Client: The target is UPF0102 protein COU91_01690, from unclassified Candidatus Saccharibacteria: MKTTARGNQAETAVAQQLAHEGYEIIAQNWKTSRCEIDVVARKRGIVYFVEVKYRGSMAQGTGLDYITPSKLRRLHFSARVWNQHHGWEGDWRILAAAVTTDGQDYIVQEIIELE

The starting minibinder is: RRRPRVFRYRLRIHRPGRPARRFRVRAVVGEGVVRVEVEEGANRGVFVFPPNNNNEDDVIYYVFRAIFLLLR

Predicted complex (target, then binder):
């Protein structure tokens, strides 16, 4: 889901879940003139670039259909820019996180790591 | 014309509070189809999908479809 204002609550839910799982949260909503990353996190010497996707219904069929090739390409480009800006020469990976709602809270449904 | 392209992926998927599941995927694009082999430990599936015009960019879509079908 995309709006003029990003889904900050969905991104925060993902950041909180990752922190609970032992990730250090480095940045949320990192932007330059050419790229944008929803969450940047680090765990055990690996930087993770996270795409957050809000799903409007828990009854959606597959949780895996929310990640498109074009979004993956853009996230890879943004990750390389981030690495350059921050001098990161270590390992890095892509995470995708699906977020839904139970009517009151934003809930992280699935986390997919591309190794 | 008979140059299939092979793509390999490793994915780790978890739902919070649940154990992670790990997948190895081999996708072969050619001969008018996309053939996707998915492995989760000893659990294996082979799924064949129609061709598409945006080959490399759409392979990951079929990877996710294959994982979904295997997990069904």
């Amino acid at each position: 889901m995309k709006t003029t204002a990003r889904g900050n609550q969905a991104e925060t839910a993902v950041a909180q879940q990752l922190a609970h799982e032992g990730y250090e949260i480095i940045a949320q909503n990192w932007k330059t003139s050419r790229c944008e990353i929803d969450v940047v996190a680090r765990k055990r010497g690996i930087v993770y670039f996270v795409e957050v996707k809000y799903r409007g219904s828990m009854a959606q069929g597959t949780g895996l259909d929310y990640i498109t090739p074009s979004k993956l390409r853009r996230l890879h480009f943004s990750a390389r820019v981030w690495n350059q800006h921050h001098g990161w020469e270590g390992d890095w990976r892509i995470l995708a996180a699906a977020v839904t709602t139970d009517g009151q809270d934003y809930i992280v449904q699935e986390i997919i790591e591309l190794e | 014309r008979r140059r299939p392209r092979v793509f390999r992926y490793r994915l780790r998927i978890h739902r919070p509070g649940r154990p992670a599941r790990r997948f190895r995927v081999r996708a072969v694009v050619g001969e008018g189809v996309v053939r996707v082999e998915v492995e989760e430990g000893a659990n294996r599936g082979v799924f064949v999908f129609p061709p598409n015009n945006n080959n490399e960019d759409d392979v990951i879509y079929y990877v996710f479809r294959a994982i979904f079908l295997l997990l069904r």

Where do they meet?

Consultant: The binder's first strand pairs with the target's strand around I111 to L114, while its helix lies near target L64, P69, L72 and R73. Structures and outcomes here are computed, not measured: each effect rests on a prediction model's interface score. Each mutant is compared with the template, the best design so far. Replacements are in the binder; the residues they touch are the target's.

Client: What about R10->I + I13->L + F68->Y? R10 pairs backbones with E115, I13 touches L64 and I112, and F68 touches G61 and T62.

Consultant: It comes out behind in the prediction. I10 adds contact with E115, L13 keeps only I112, and Y68 meets T62 and G63. These contacts single out no cause.

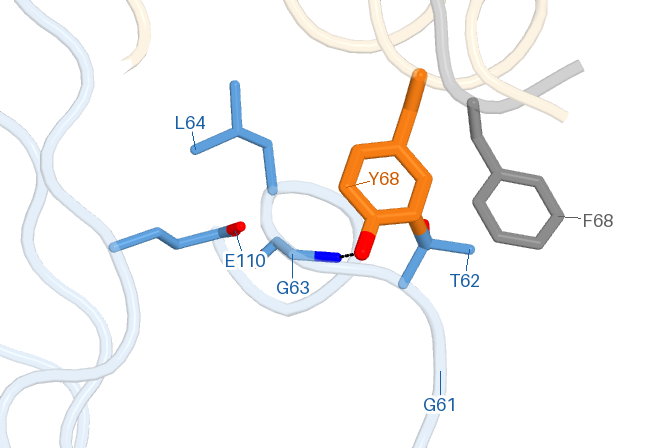
F68->Y near target G61, T62 and G63, with the old side chain gray, the new orange and target residues blue. In every panel, a dashed line is a polar contact in that particular model; some don't hold up in repeat predictions, and the text doesn't count them.

Client: And R10->S + R12->M + D57->E? R12 forms a salt bridge with E113, and D57 with R73.

Consultant: This mutant is inferior by the score. E57 retains its bridge and reaches L72. M12 keeps the backbone pairing but offers E113 no polar partner, a possible cost.

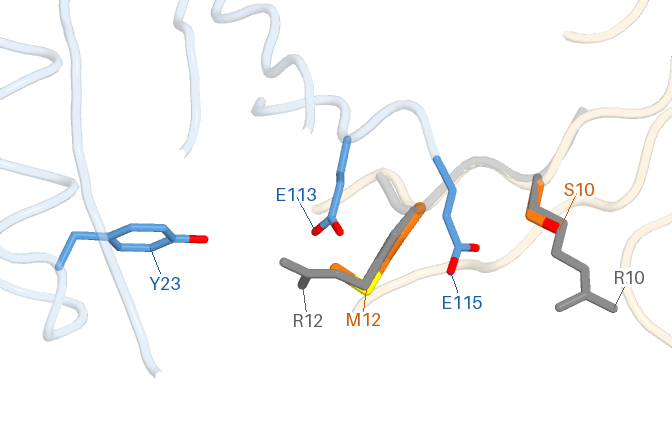
R12->M and R10->S near target E113 and E115.

Client: L11->H + R12->E + D57->E? L11 rests on L114, and the others make those salt bridges.

Consultant: By the model, it is far less likely to bind, and no reliable pose emerges. Plausibly E113 repels E12, while histidine suits the greasy L114 poorly.

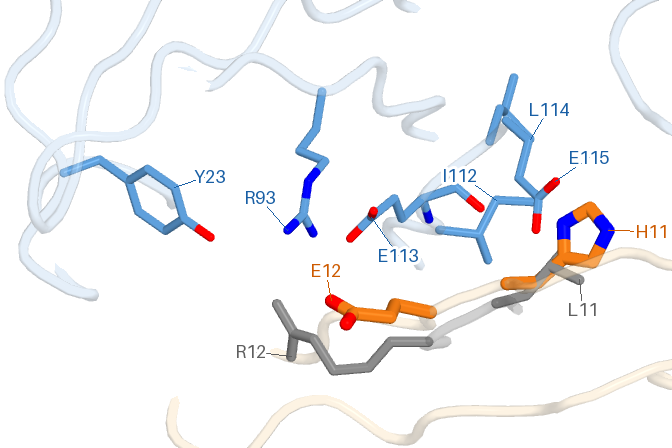
R12->E and L11->H near target E113 and L114.

Client: R10->M + R12->Y + F68->L changes the residues at E115, E113 and G61/T62.

Consultant: The prediction puts it behind. M10 touches E115, Y12 hydrogen-bonds to it, and L68 moves to L64. These gains perhaps fail to offset losing the side-chain bond to E113.

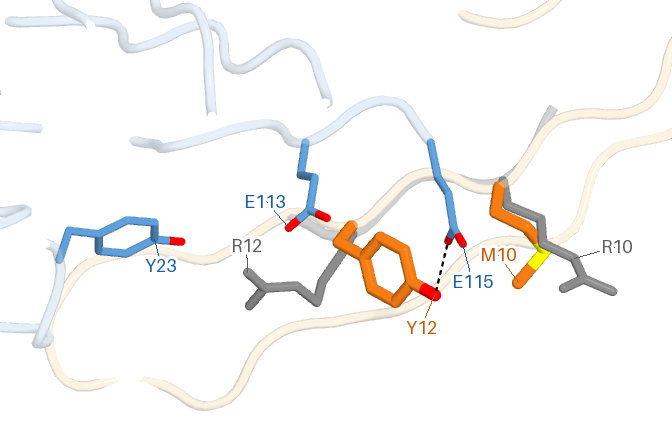
R12->Y and R10->M near target E113 and E115.

Client: R10->K + L11->I + R12->M, along the stretch facing E115, L114 and E113?

Consultant: It is about level by the score, so the template stays. The backbone pairing holds, I11 loses L114, and binder I60 picks it up. The E113 salt bridge therefore seems dispensable.

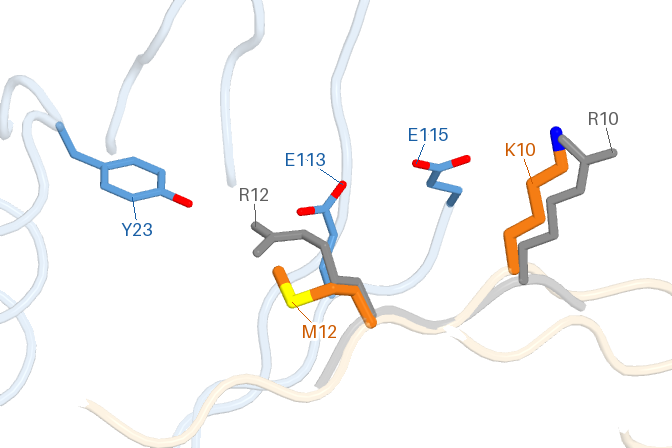
R12->M and R10->K beside target E113 and E115.

Client: L11->M + R22->E + I67->W? L11 touches L114, R22 grazes E115, and binder I67 touches target L64.

Consultant: The model finds it less likely to bind. M11 keeps L114, E22 has no stable contact, and W67 meets I112. Binder F64 loses target L64, so the bulky tryptophan may disturb neighboring packing.

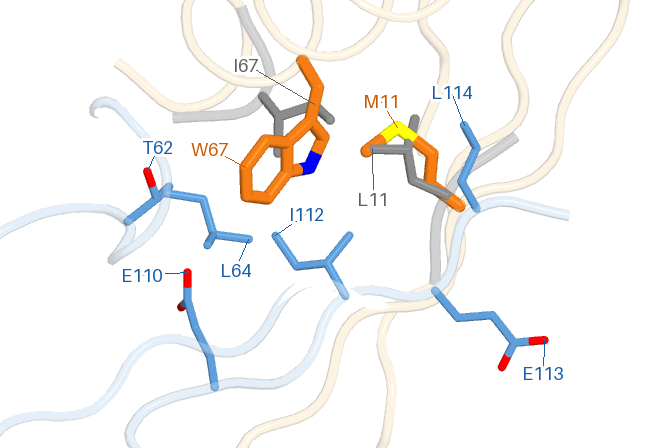
L11->M and I67->W near target L64, I112 and L114.

Client: R10->E + R15->A + P16->K? R10 pairs with E115, R15 forms a salt bridge with E110, and P16 touches Q17 and V108.

Consultant: It comes out far behind in the prediction, without a trustworthy pose. Removing two arginines and adding an acid beside an acidic strand could explain that, as could losing proline's rigidity.

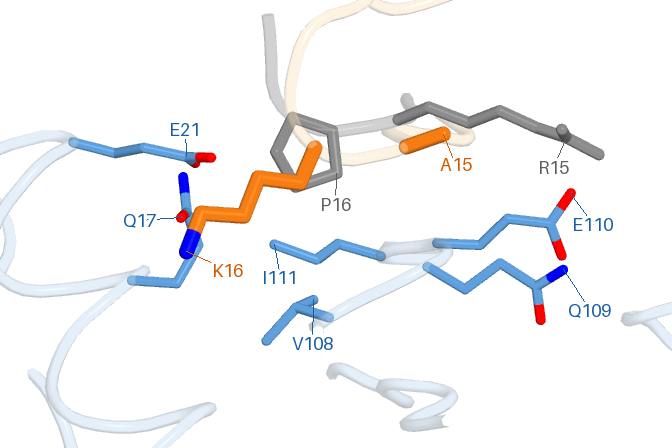
P16->K and R15->A, laid onto the template's pose, near target Q17, V108 and E110.

Client: I60->T + F68->Y? I60 sits against L72, and F68 against G61 and T62.

Consultant: The score hardly moves, and neither replacement is kept. T60 still reaches L72 and Y68 still reaches T62, so similar packing probably explains the tie.

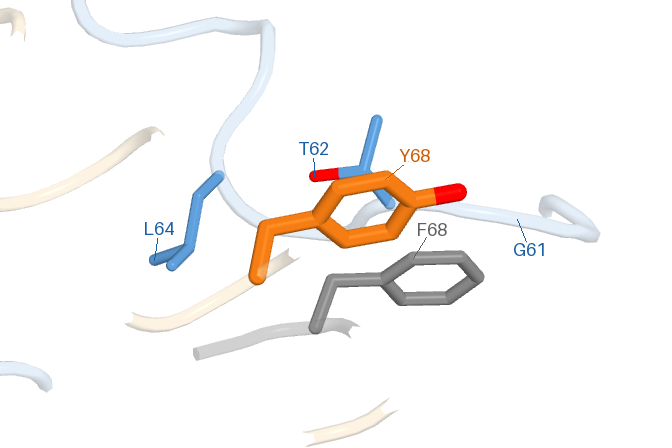
F68->Y beside target G61, T62 and L64.

Client: D57->F + F68->R? D57 touches P69 and bridges to R73; F68 lies on G61 and T62.

Consultant: This one is more likely to bind, by the model, and becomes the template. F57 lies against L72, R73 and H76, while R68 touches L64 and forms a salt bridge with D65. A ring covering the helix face and a charge matching the acidic loop could both contribute.

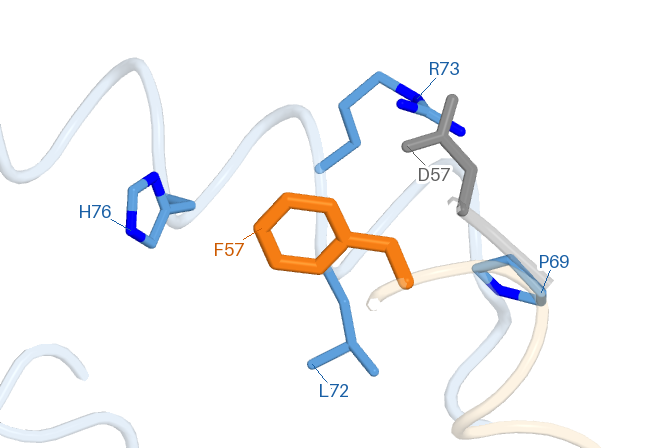
D57->F near target L72, R73 and H76, with the old binder laid onto the new pose.

Client: L11->F + R15->L + P16->M? The originals contact L114, E110 and Q17/V108, respectively.

Consultant: By the score, it is far inferior. F11 keeps L114, L15 touches E110 without a salt bridge, and M16 contacts V108, Q109 and I111. Binder H14 loses its hydrogen bond to E21, suggesting that the altered loop unsettles the strand's end.

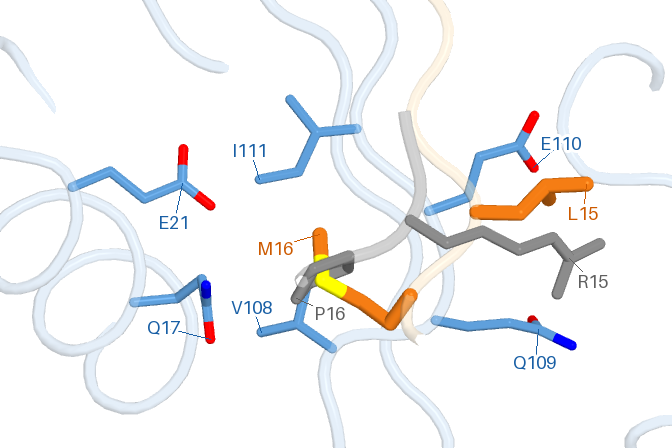
P16->M and R15->L near target V108, Q109 and E110.

Client: R12->D + I13->V + R68->Q? R12 bridges to E113, R68 to D65, and I13 touches L64, E110 and I112.

Consultant: The prediction leaves it far behind. D12 puts negative charge beside E113, V13 retains only I112, and Q68 trades D65 for Y66. Repulsion and the lost salt bridges are likely contributors.

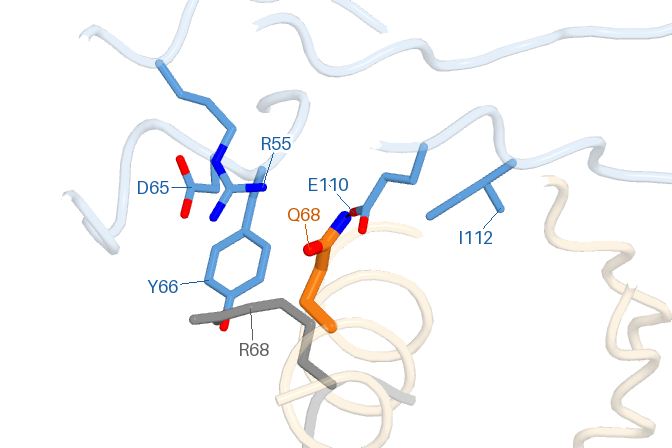
R68->Q near target D65 and Y66, with the old binder laid onto the new pose.

Client: G30->R + V38->I + R65->K? None of these has a steady target contact.

Consultant: By the model, it is about as likely to bind, so the template stands. The new side chains also stay off the target, presumably explaining why.

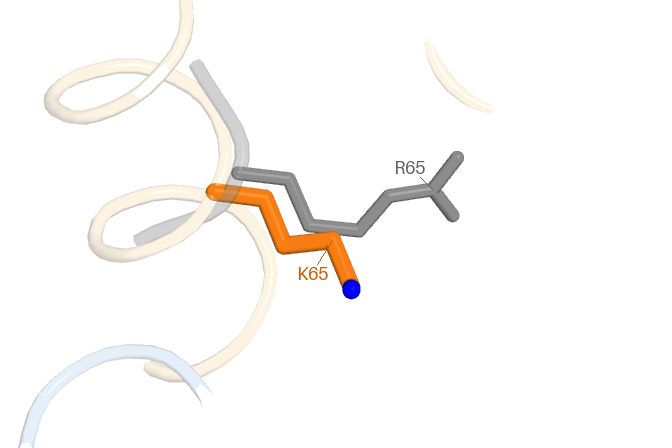
R65->K, with no target residue close enough to draw.

Client: L11->M + R12->Y + P16->S, at the contacts with L114, E113 and Q17/V108?

Consultant: It is much inferior by the score and has no dependable pose. Serine may loosen a loop that proline holds in shape, though the other replacements could share responsibility.

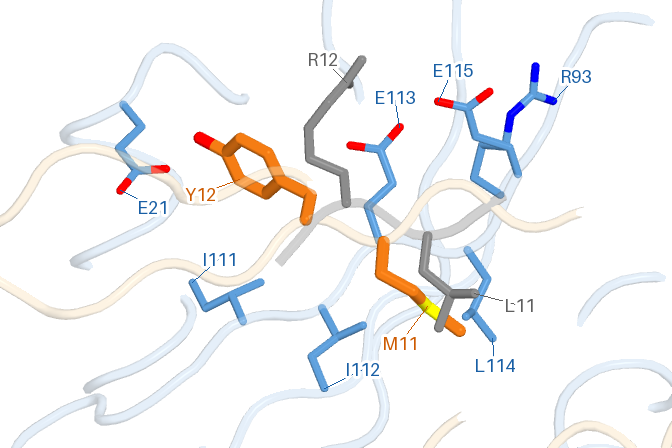
R12->Y and L11->M near target E113 and L114.

Client: I13->V + H14->F + D58->E? I13 touches L64, E110 and I112; H14 hydrogen-bonds to E21 and pairs with I111; D58 bridges to R73.

Consultant: It comes out ahead in the prediction, and all three carry forward. V13 keeps I112, E58 moves to P69, and F14 rests on Q17 and E21 with its backbone pairing intact. The ring may cover their aliphatic stems well, but its effect is not isolated.

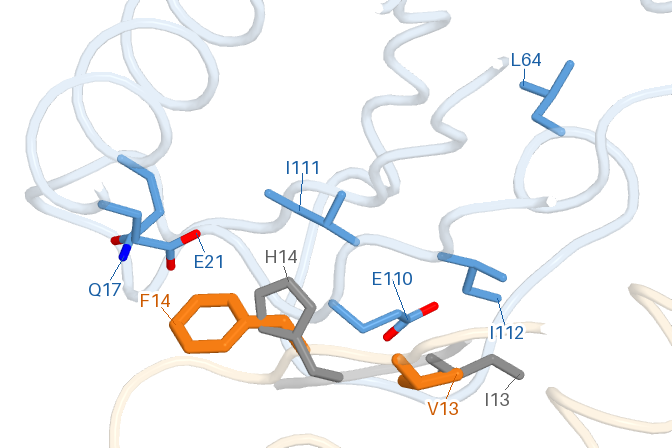
H14->F and I13->V near target Q17, E21 and I112.

Client: L11->F + P16->L + F57->Q? L11 touches I112 and L114, P16 touches Q17 and V108, and F57 spans P69, L72, R73 and H76.

Consultant: The model makes it far less likely to bind and cannot place it confidently. Losing both the proline and the ring at 57 may weaken two separate anchors.

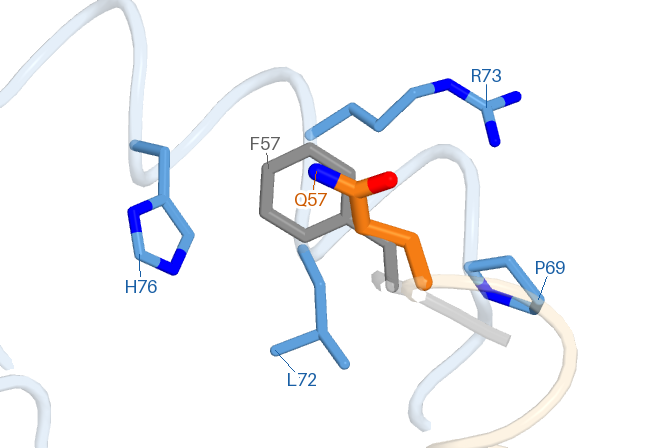
F57->Q near target P69, L72, R73 and H76.

Client: N55->P + F57->V + E58->R? N55 brushes R73, F57 covers that same helix patch, and E58 touches P69.

Consultant: This mutant falls far behind in the prediction, and its pose shifts. P55 makes no lasting contact, V57 reaches only P69, and R58 scarcely does. Valine is probably too small to cover the patch.

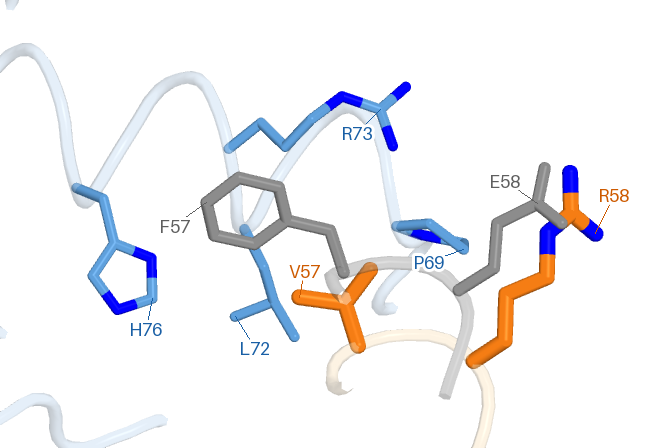
F57->V and E58->R near target P69, L72, R73 and H76.

Client: R12->N + G45->D + Y61->H? R12 bonds to Y23 and E113, G45 has no steady contact, and Y61 touches target I67, T68 and P69.

Consultant: It is superior by the score and becomes the template. N12 hydrogen-bonds to E113 and E115, H61 touches P69 and hydrogen-bonds to the backbone of target I67, and D45 stays off the interface. Well-placed neutral donors may explain the gain, though none is tested alone.

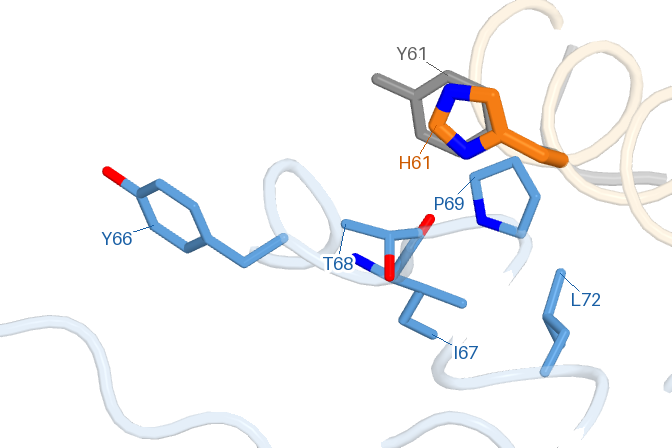
Y61->H beside target I67, T68 and P69.

Client: Which design is best overall?

Consultant: That last template, which the model finds far more likely to bind than the start, with a confident interface. It carries R12->N + I13->V + H14->F + G45->D + D57->F + D58->E + Y61->H + F68->R.

Its sequence is: RRRPRVFRYRLNVFRPGRPARRFRVRAVVGEGVVRVEVEEGANRDVFVFPPNNNNEFEVIHYVFRAIRLLLR

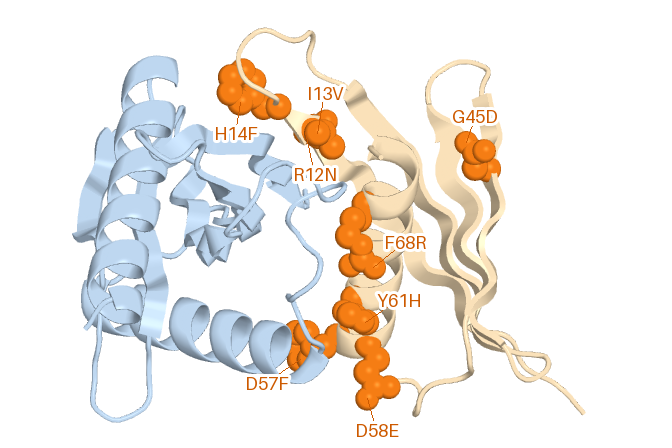
The final complex, target pale blue and binder pale orange, with side chains differing from the start as orange spheres.

Client: So what does this target want?

Consultant: The predictions favor a binder strand paired with target I111, E113 and E115. Hydrophobic binder residues at 11 and 13 cover I112 and L114, a hydrogen-bond donor at 12 meets the glutamates, and a ring at 14 lies on Q17 and E21. On the binder's helix, they favor an aromatic at 57 against L72, R73 and H76, hydrophobic packing from 60 and 64, a donor at 61 for the target's I67 backbone, and a positive charge at 68 for D65.

They disfavor acids at binder positions 10 and 12, giving up F57, and replacing R15 or P16. Because replacements always come in groups, each preference remains an inference.